# Nanobody variants against a DUF1801 domain-containing protein

The target is a DUF1801 domain-containing protein from Actinomycetes.

Target sequence: MTPGRQPDRNDNQTGPTDVVPAEWIASLPTARQRDDGAQLLQIFGKATGVEPVMWGPSIVGYGALHYRYASGREGDTAKVGFSPRSSAISLYGLQVPGAQDHLVQLGRHRLGAGCVYVPTLAQANLDVLAEVVALAWRA

Starting nanobody, numbered sequentially along the chain: QVQLQESGGGLVQAGGSLRLSCAASGSDISDYFAGWYRQAPGKQREFVAISYKTITFYAGSVKGRFTISRDNAKNTVYLQMNSLEPEDTAVYYCNVIIDGKRYWGQGTQVTVSA

The predicted pose of the binder on its target:
Amino acid sequence: MTPGRQPDRNDNQTGPTDVVPAEWIASLPTARQRDDGAQLLQIFGKATGVEPVMWGPSIVGYGALHYRYASGREGDTAKVGFSPRSSAISLYGLQVPGAQDHLVQLGRHRLGAGCVYVPTLAQANLDVLAEVVALAWRA
Amino acid sequence: QVQLQESGGGLVQAGGSLRLSCAASGSDISDYFAGWYRQAPGKQREFVAISYKTITFYAGSVKGRFTISRDNAKNTVYLQMNSLEPEDTAVYYCNVIIDGKRYWGQGTQVTVSA
């Protein structure tokens, strides 16, 4: 054991983990979250062709993207991803050039900074979702 | 309260196939996540495959060779293992997740000889 040296603080607190996303989704507290999460795994997996990883405690992410804010803060994040929450699903990385033409057909949603919120997948057009994920993945 | 019984393990030569079964009793597992894990000697238990209704997900090391499936009428989950390699040698465990709680079978040994 190497004594005395602590690692430098992690500048990106939401970096990848070794938690298996499908297992995390299976452990979510409601049937709706589990059902939506499983469908999202299929949709995002097909659109991206890559394995998901957990980013932080609750984001299922695909790929990686380096970012730098105007403040000078920088880090890595998933290129696209999702998080089933108790009241809504957060969708990450979908606000790319050309996405708005698809998002207007998604069904009920709200736009936030860097994410799209939908209440459930039951109220969303899943074909449109798949198209916008594929568009964002290529961007 | 749910009990899981694996079967179908054994000794097989590299390149061969085996089909594992996991029969569940005590609860209907049709609407729950069910899957397979494995543990080789001296290694940690690792994820192999998971199924939820028609949706499946695989570890990268087995994708394309292993197929998880279900027979809900028999309350049973299967793992078809093709193109087996010596590195697939392990005890294979069935797992079902009901309301956030994990239930495990006792395991079945798979041994793949060179």
């Amino acid at each position: 054991m190497t004594p005395g040296r602590q690692p430098d603080r992690n500048d990106n607190q939401t970096g990848p983990t070794d938690v298996v996303p499908a297992e995390w989704i299976a452990s979510l507290p409601t049937a709706r979250q589990r059902d939506d999460g499983a469908q999202l795994l299929q949709i995002f997996g097909k659109a991206t062709g890559v394995e998901p990883v957990m980013w932080g405690p609750s984001i299922v992410g695909y790929g990686a993207l380096h970012y730098r804010y105007a403040s000078g803060r920088e880090g890595d994040t998933a290129k696209v991803g999702f998080s089933p929450r108790s009241s809504a699903i957060s969708l990450y990385g979908l606000q790319v050039p050309g996405a708005q033409d698809h998002l207007v057909q998604l069904g009920r949603h709200r736009l936030g900074a860097g994410c799209v919120y939908v209440p459930t997948l039951a109220q969303a057009n899943l074909d449109v979702l798949a198209e916008v994920v594929a568009l964002a993945w290529r961007a | 309260q749910v009990q899981l019984q694996e079967s179908g393990g054994g000794l097989v030569q590299a390149g061969g196939s085996l089909r594992l079964s996991c029969a569940a009793s005590g609860s209907d597992i049709s609407d729950y996540f069910a899957g397979w894990y494995r543990q080789a000697p001296g290694k940690q238990r690792e994820f192999v495959a998971i199924s939820y209704k028609t949706i499946t997900f695989y570890a990268g090391s087995v994708k394309g060779r292993f197929t998880i499936s279900r027979d809900n009428a028999k309350n049973t989950v299967y793992l078809q293992m093709n193109s087996l390699e010596p590195e697939d040698t392990a005890v294979y465990y069935c797992n079902v997740i009901i309301d956030g709680k994990r239930y495990w079978g006792q395991g079945t040994q798979v041994t793949v000889s060179a």

Every structure and binding effect described here is computed, not measured.

## The aromatic face and neighboring CDR3

Variant 1. Do F33I and F57M together do anything to binding at all?

Result: Yes, they weaken predicted binding. In the parent sequence, the best design so far, Phe33 in CDR1 rests against target Ala26 and Arg34, while Phe57 in CDR2 meets target Ala22 and Pro52. The variant has no reliable placement on the target. Both replacements are hydrophobic, which suggests that ring shape or size matters at one or both positions.

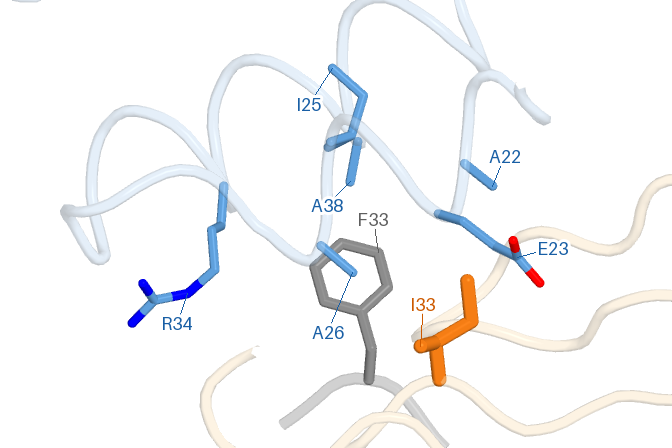
F33I near target Ala26 and Arg34, with the old side chain gray, the new one orange and target residues blue. Here and below, any dashes link polar atoms that lie close in one sampled model; the text follows the consensus of the predictions, so the two can differ.

Variant 2. Does Y52K weaken or strengthen the binder's grip?

Result: It greatly weakens the predicted grip. Tyr52 in CDR2 lies against Asp35 and Ala38 on a target helix, and with lysine there, no dependable complex emerges. Lysine could in principle pair with Asp35, but a flexible, charged chain is probably a poor substitute for the broad ring.

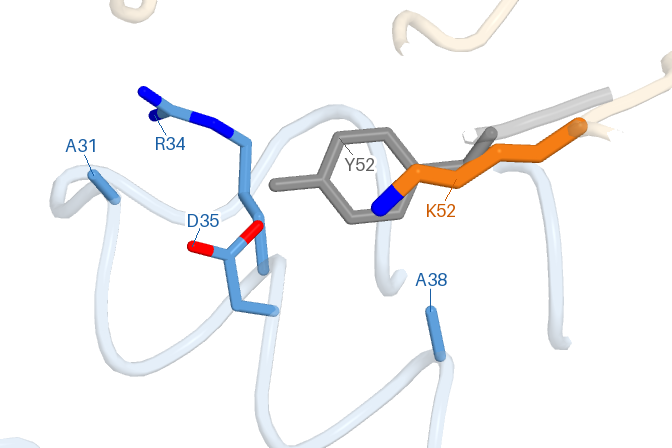
Y52K beside target Arg34, Asp35 and Ala38.

Variant 3. Does I97E cost us anything in binding?

Result: No, predicted binding holds about level. Ile97 in CDR3 sits against target Ala26, whereas glutamate only grazes Ala26 and Ser27. This hydrophobic contact seems to contribute little here. With no gain, the parent sequence keeps isoleucine.

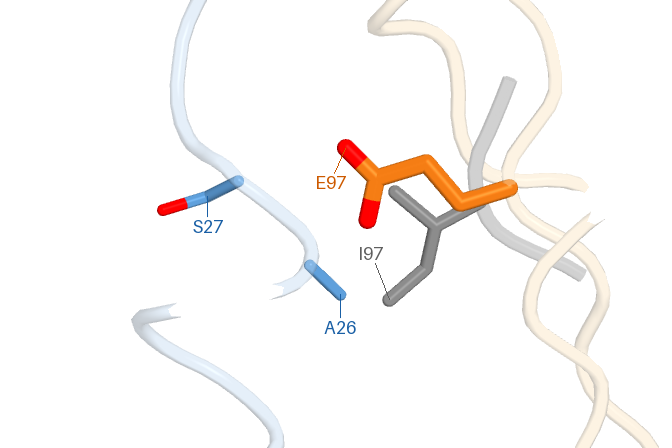
I97E beside target Ala26 and Ser27.

Variant 4. Does combining F33I with T54Q affect binding at all?

Result: Yes, computed binding falls sharply. The binder loses the ring facing target Ala26 and Arg34, and its placement becomes uncertain. Thr54 in CDR2 has no stable target contact to lose, so suspicion falls on F33I, although the new glutamine could also disturb its loop.

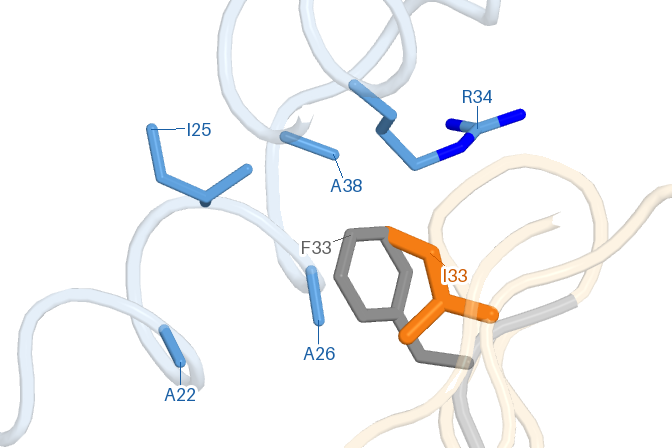
F33I among target Ile25, Ala26 and Arg34.

Variant 5. Do F57S, I98K and R102N loosen or tighten the grip?

Result: They loosen the modelled grip severely. Serine removes the ring that meets target Ala22 and Pro52. In CDR3, asparagine cannot keep Arg102's salt bridge to target Glu23, and lysine replaces Ile98, which makes no lasting target contact. No trustworthy bound arrangement appears, and the loss cannot be assigned to any one change.

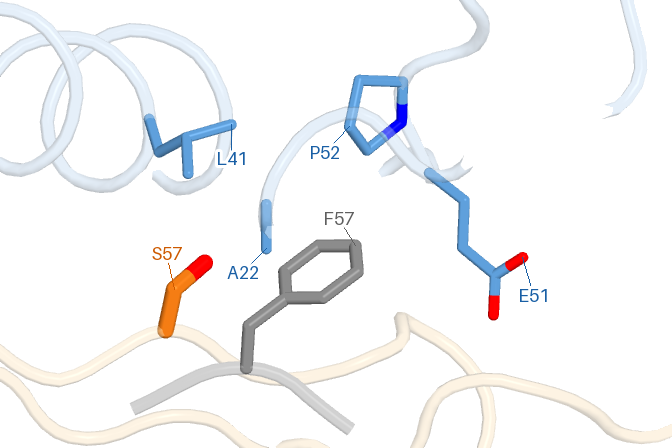
F57S near target Ala22, Leu41 and Pro52.

## CDR2 along the target helices

Variant 6. Is there a binding cost to I50L, F57V and G100M?

Result: Yes, a large loss is predicted. Ile50 in CDR2 only brushes target Ala22, and Gly100 in CDR3 has no regular partner. Shrinking Phe57 to valine, with less reach toward target Ala22 and Pro52, is therefore a plausible cause. The changes come together, however, and the variant's position is too uncertain to reveal new contacts.

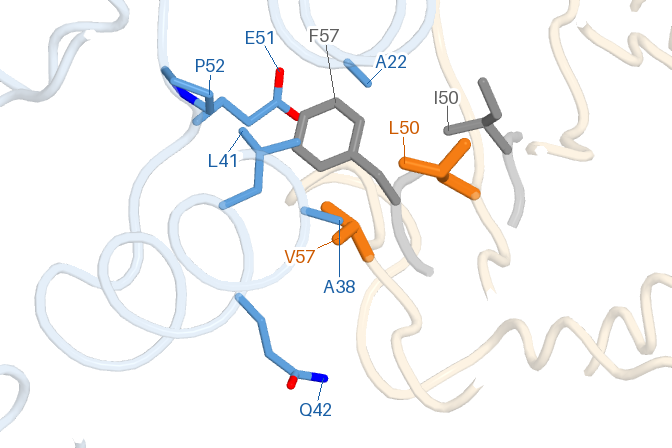
F57V and I50L near target Ala22, Leu41 and Pro52.

Variant 7. Does I55M do anything to binding?

Result: Yes, it strengthens predicted binding. Met55 in CDR2 covers the same helical patch as isoleucine, target Ala38, Gln39 and Gln42, and binder Phe57 now also reaches Ala38. The flexible, unbranched methionine may fit the helix better and let the nearby ring settle against it. I55M joins the parent sequence.

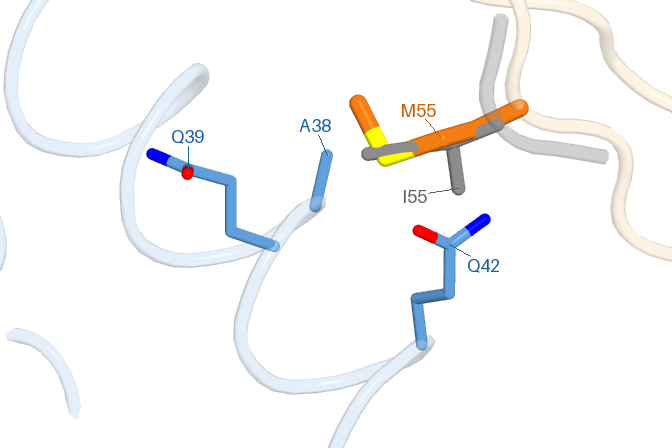
I55M against target Ala38, Gln39 and Gln42.

Variant 8. Does I50L weaken or strengthen the hold on the target?

Result: Neither, the predicted hold is essentially unchanged. Binder Ile50 skims target Ala22 and Ala26, and leucine adds only a light touch on Glu23. This marginal position seems to accept either isomer, making I50L an unlikely cause of the loss in variant 6. The parent sequence retains Ile50.

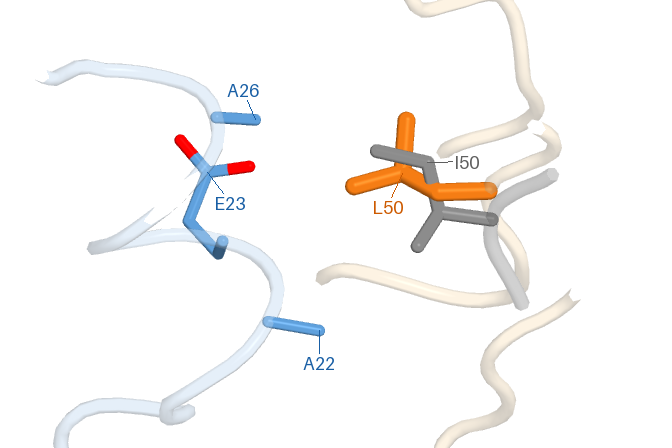
I50L near target Ala22, Glu23 and Ala26.

## Around target Glu23 and Glu51

Variant 9. Do Y58I, D99N and R102N cost us any binding?

Result: No, the design gains predicted binding. Position 58 in CDR2 stays in slight contact with target Glu51. In CDR3, Asn99 loses aspartate's faint contact with target Arg34, and Asn102 merely brushes target Glu23, giving up arginine's packing and salt bridge. These contacts do not explain the gain, though they suggest the bridge is dispensable. All three changes carry forward.

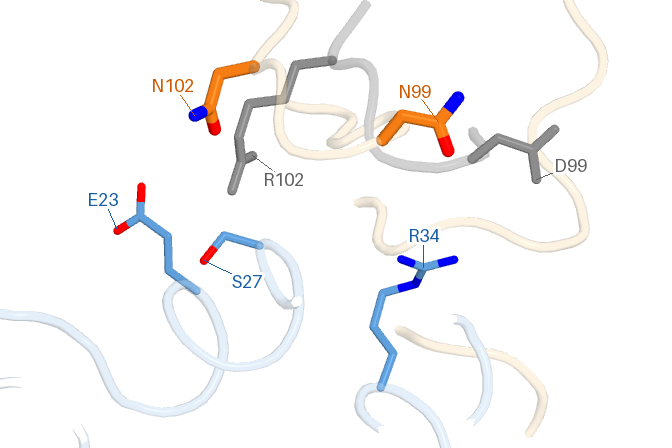
R102N and D99N with target Glu23, Ser27 and Arg34.

Variant 10. Do I58Y and A59K make any difference to binding?

Result: Yes, computed binding improves. The restored Tyr58 grazes Glu51 in a target loop, as isoleucine does, and its CDR2 neighbor Lys59 makes a light contact there that alanine lacks. Glu51 loses its salt bridge to binder Lys63 but gains a hydrogen bond to the backbone of binder Gly60. Binder Phe57 also picks up target Gln42, and binder Ile97 picks up target Glu23.

A positive charge near Glu51 may encourage this shift, but neither change is tested alone. Both enter the parent sequence.

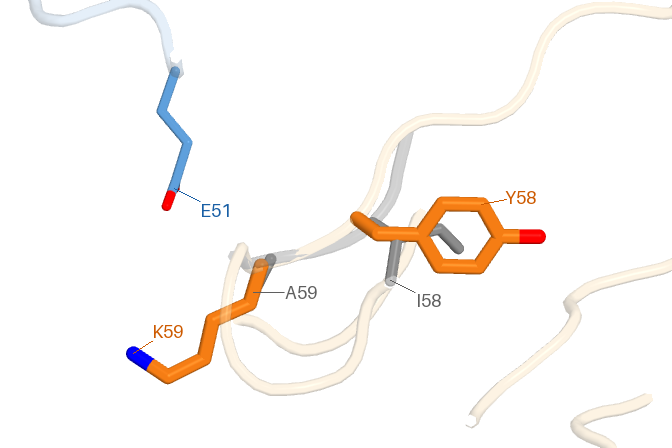
I58Y and A59K beside target Glu51.

## The helical surface around target Asp35 and Ala38

Variant 11. Do Y52N, K53N and I97R strengthen or weaken the grip?

Result: They weaken the predicted grip drastically. In the parent sequence, Tyr52 lies along target Arg34, Asp35 and Ala38 and hydrogen-bonds to Asp35, which also forms a salt bridge with CDR2's Lys53. Short, neutral asparagines remove both ring and charge, while Arg97 puts a long cation where isoleucine meets target Glu23 and Ala26. No reliable complex emerges, and any of the three could contribute.

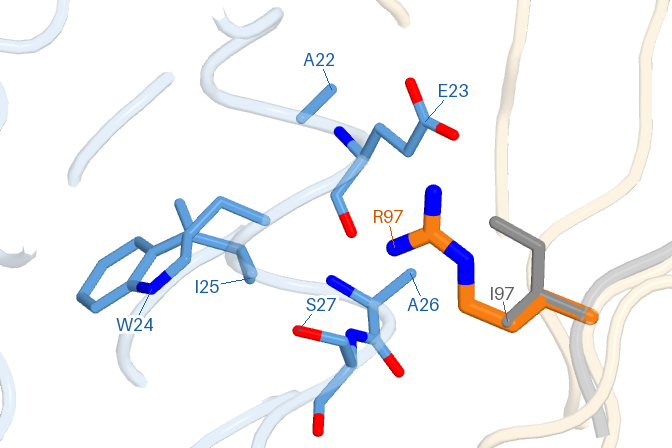
I97R near target Glu23, Ala26 and Ser27, with the variant laid onto the earlier design's pose.

Variant 12. Do Y52F and M55F carry a binding cost?

Result: Yes, a heavy one in the prediction. Binder Phe52 still rests on target Asp35 and Ala38, but it lacks the hydroxyl for the hydrogen bond and no longer leans on Arg34. Binder Phe55 keeps target Ala38 but trades Gln39 and Gln42 for Ala22 and Leu41.

Meanwhile, binder Phe57 leaves target Ala38, Leu41 and Gln42 for Ala22 and Pro52, and binder Phe33 adds target Ile25. The bulky Phe55 may displace Phe57, but that effect cannot be separated from the missing hydroxyl.

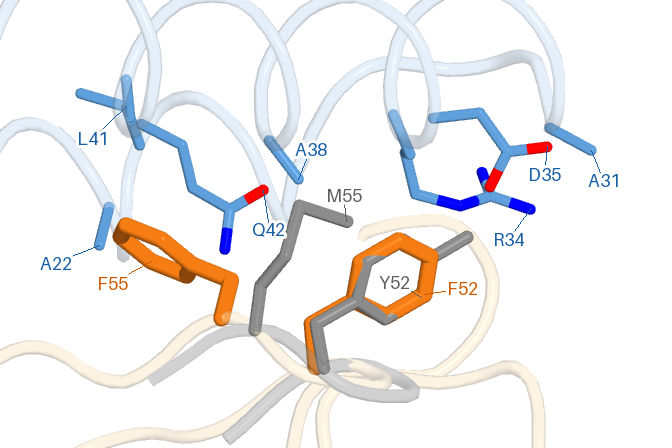
M55F and Y52F with target Ala22, Asp35, Ala38 and Leu41.

Variant 13. Do M55V and F57S alter binding at all?

Result: Yes, modelled binding is far weaker. The shorter Val55 keeps target Ala38 and Gln42 but loses Gln39. Ser57 has no stable contact, whereas phenylalanine covers target Ala38, Leu41 and Gln42. The helix probably loses too much nonpolar cover, despite new contacts from binder Phe33 to target Ile25 and from binder Ile50 to target Ala22.

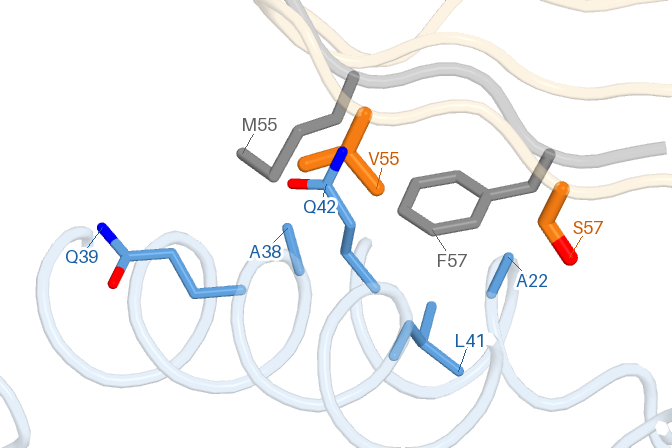
M55V and F57S near target Ala38, Gln39, Leu41 and Gln42.

Variant 14. Is the grip weaker or stronger with Y52L, Y58H and K59R?

Result: It is predicted to be much weaker. Binder Leu52 only skims target Arg34, Asp35 and Ala38 and cannot supply tyrosine's hydrogen bond. His58 keeps a light touch on target Glu51, while Arg59 loses the one lysine makes. Binder Phe33 gains target Ile25, and binder Ile97 loses target Glu23. Removing Tyr52 is the likeliest cause, though it is not isolated here.

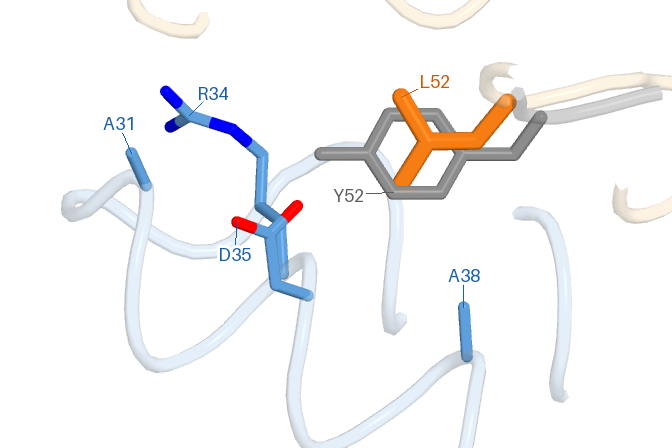
Y52L beside target Arg34, Asp35 and Ala38.

Variant 15. Do we give up any binding with F33I, Y52M and G100R?

Result: Yes, predicted binding drops steeply. Aliphatic chains replace the binder rings that flank target Arg34, and the hydrogen bond to target Asp35 loses its donor. Arginine also adds bulk where binder Gly100 just reaches target Ser27. The variant cannot be placed reliably. This fits a need for the rings, without ruling out harm from Arg100.

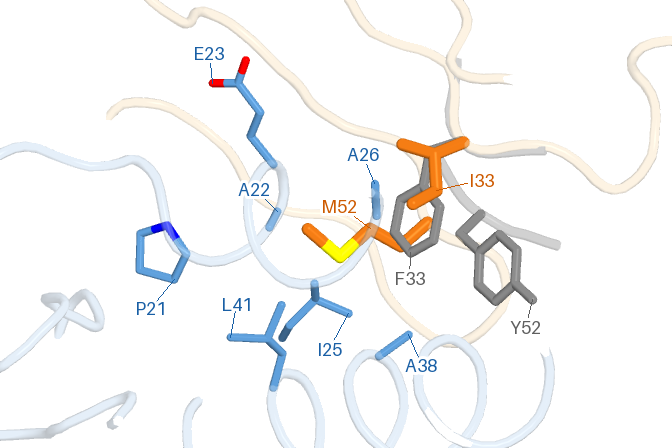
F33I and Y52M near target Ile25, Ala26 and Ala38, with the variant superimposed on the earlier design's pose.

Variant 16. Do F33H, F57Y and N102H have any effect on binding?

Result: Yes, they greatly weaken computed binding. Binder His33 retains target Ala26 and Arg34. His102 engages target Glu23 more fully than asparagine does, while binder Ile97 loses that contact. Tyr57 sits on target Ala22 and Pro52 instead of Ala38, Leu41 and Gln42. More polar rings may suit these largely nonpolar patches poorly, although no single change can be blamed.

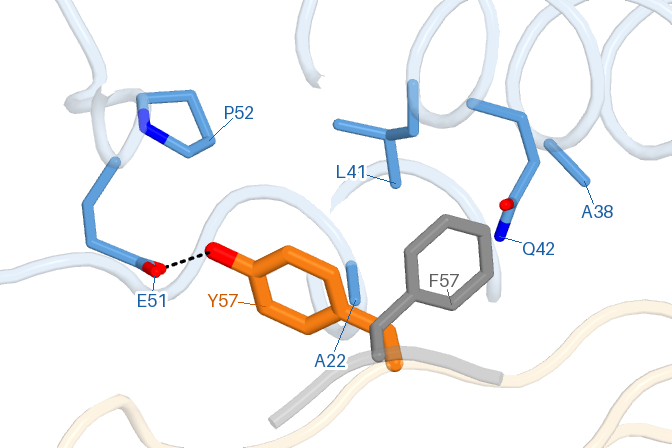
F57Y among target Ala22, Ala38, Leu41, Gln42 and Pro52.

## The whole interface

The best design is variant 10, with far better predicted binding than the starting nanobody. It carries I55M, A59K, D99N and R102N, with position 58 back at its original tyrosine.

Final sequence: QVQLQESGGGLVQAGGSLRLSCAASGSDISDYFAGWYRQAPGKQREFVAISYKTMTFYKGSVKGRFTISRDNAKNTVYLQMNSLEPEDTAVYYCNVIINGKNYWGQGTQVTVSA

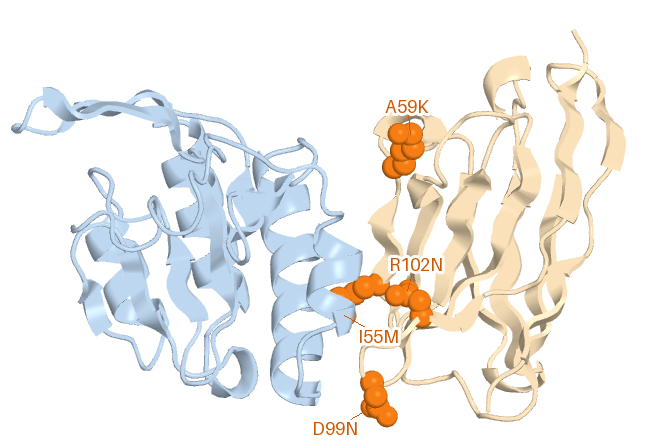
The final complex, with the target pale blue, the binder pale orange and side chains that differ from the start as orange spheres.

The predictions favor a binder that covers the target's helices with aromatic and flexible nonpolar side chains. Tyr52 has the clearest support, offering a ring to target Arg34, Asp35 and Ala38 and a hydrogen bond to Asp35, beside the salt bridge from binder Lys53. Methionine is favored over isoleucine at position 55, facing target Ala38, Gln39 and Gln42. Phenylalanine appears preferable at position 33, over target Ala26 and Arg34, and at position 57, over target Ala38, Leu41 and Gln42, though both are replaced only alongside other changes.

The binder's framework adds contacts that no variant tests directly: Tyr37 hydrogen-bonds to target Glu23, Phe47 rests on target Val20, and the Gly60 backbone hydrogen-bonds to target Glu51. There is some latitude elsewhere, since Leu50 and Glu97 are tolerated and the best design does without a salt bridge from position 102.

The predictions argue against replacing Tyr52, against combinations that make binder positions 33 or 57 smaller or more polar, and against pairing a bulky ring at 55 with loss of the Tyr52 hydroxyl.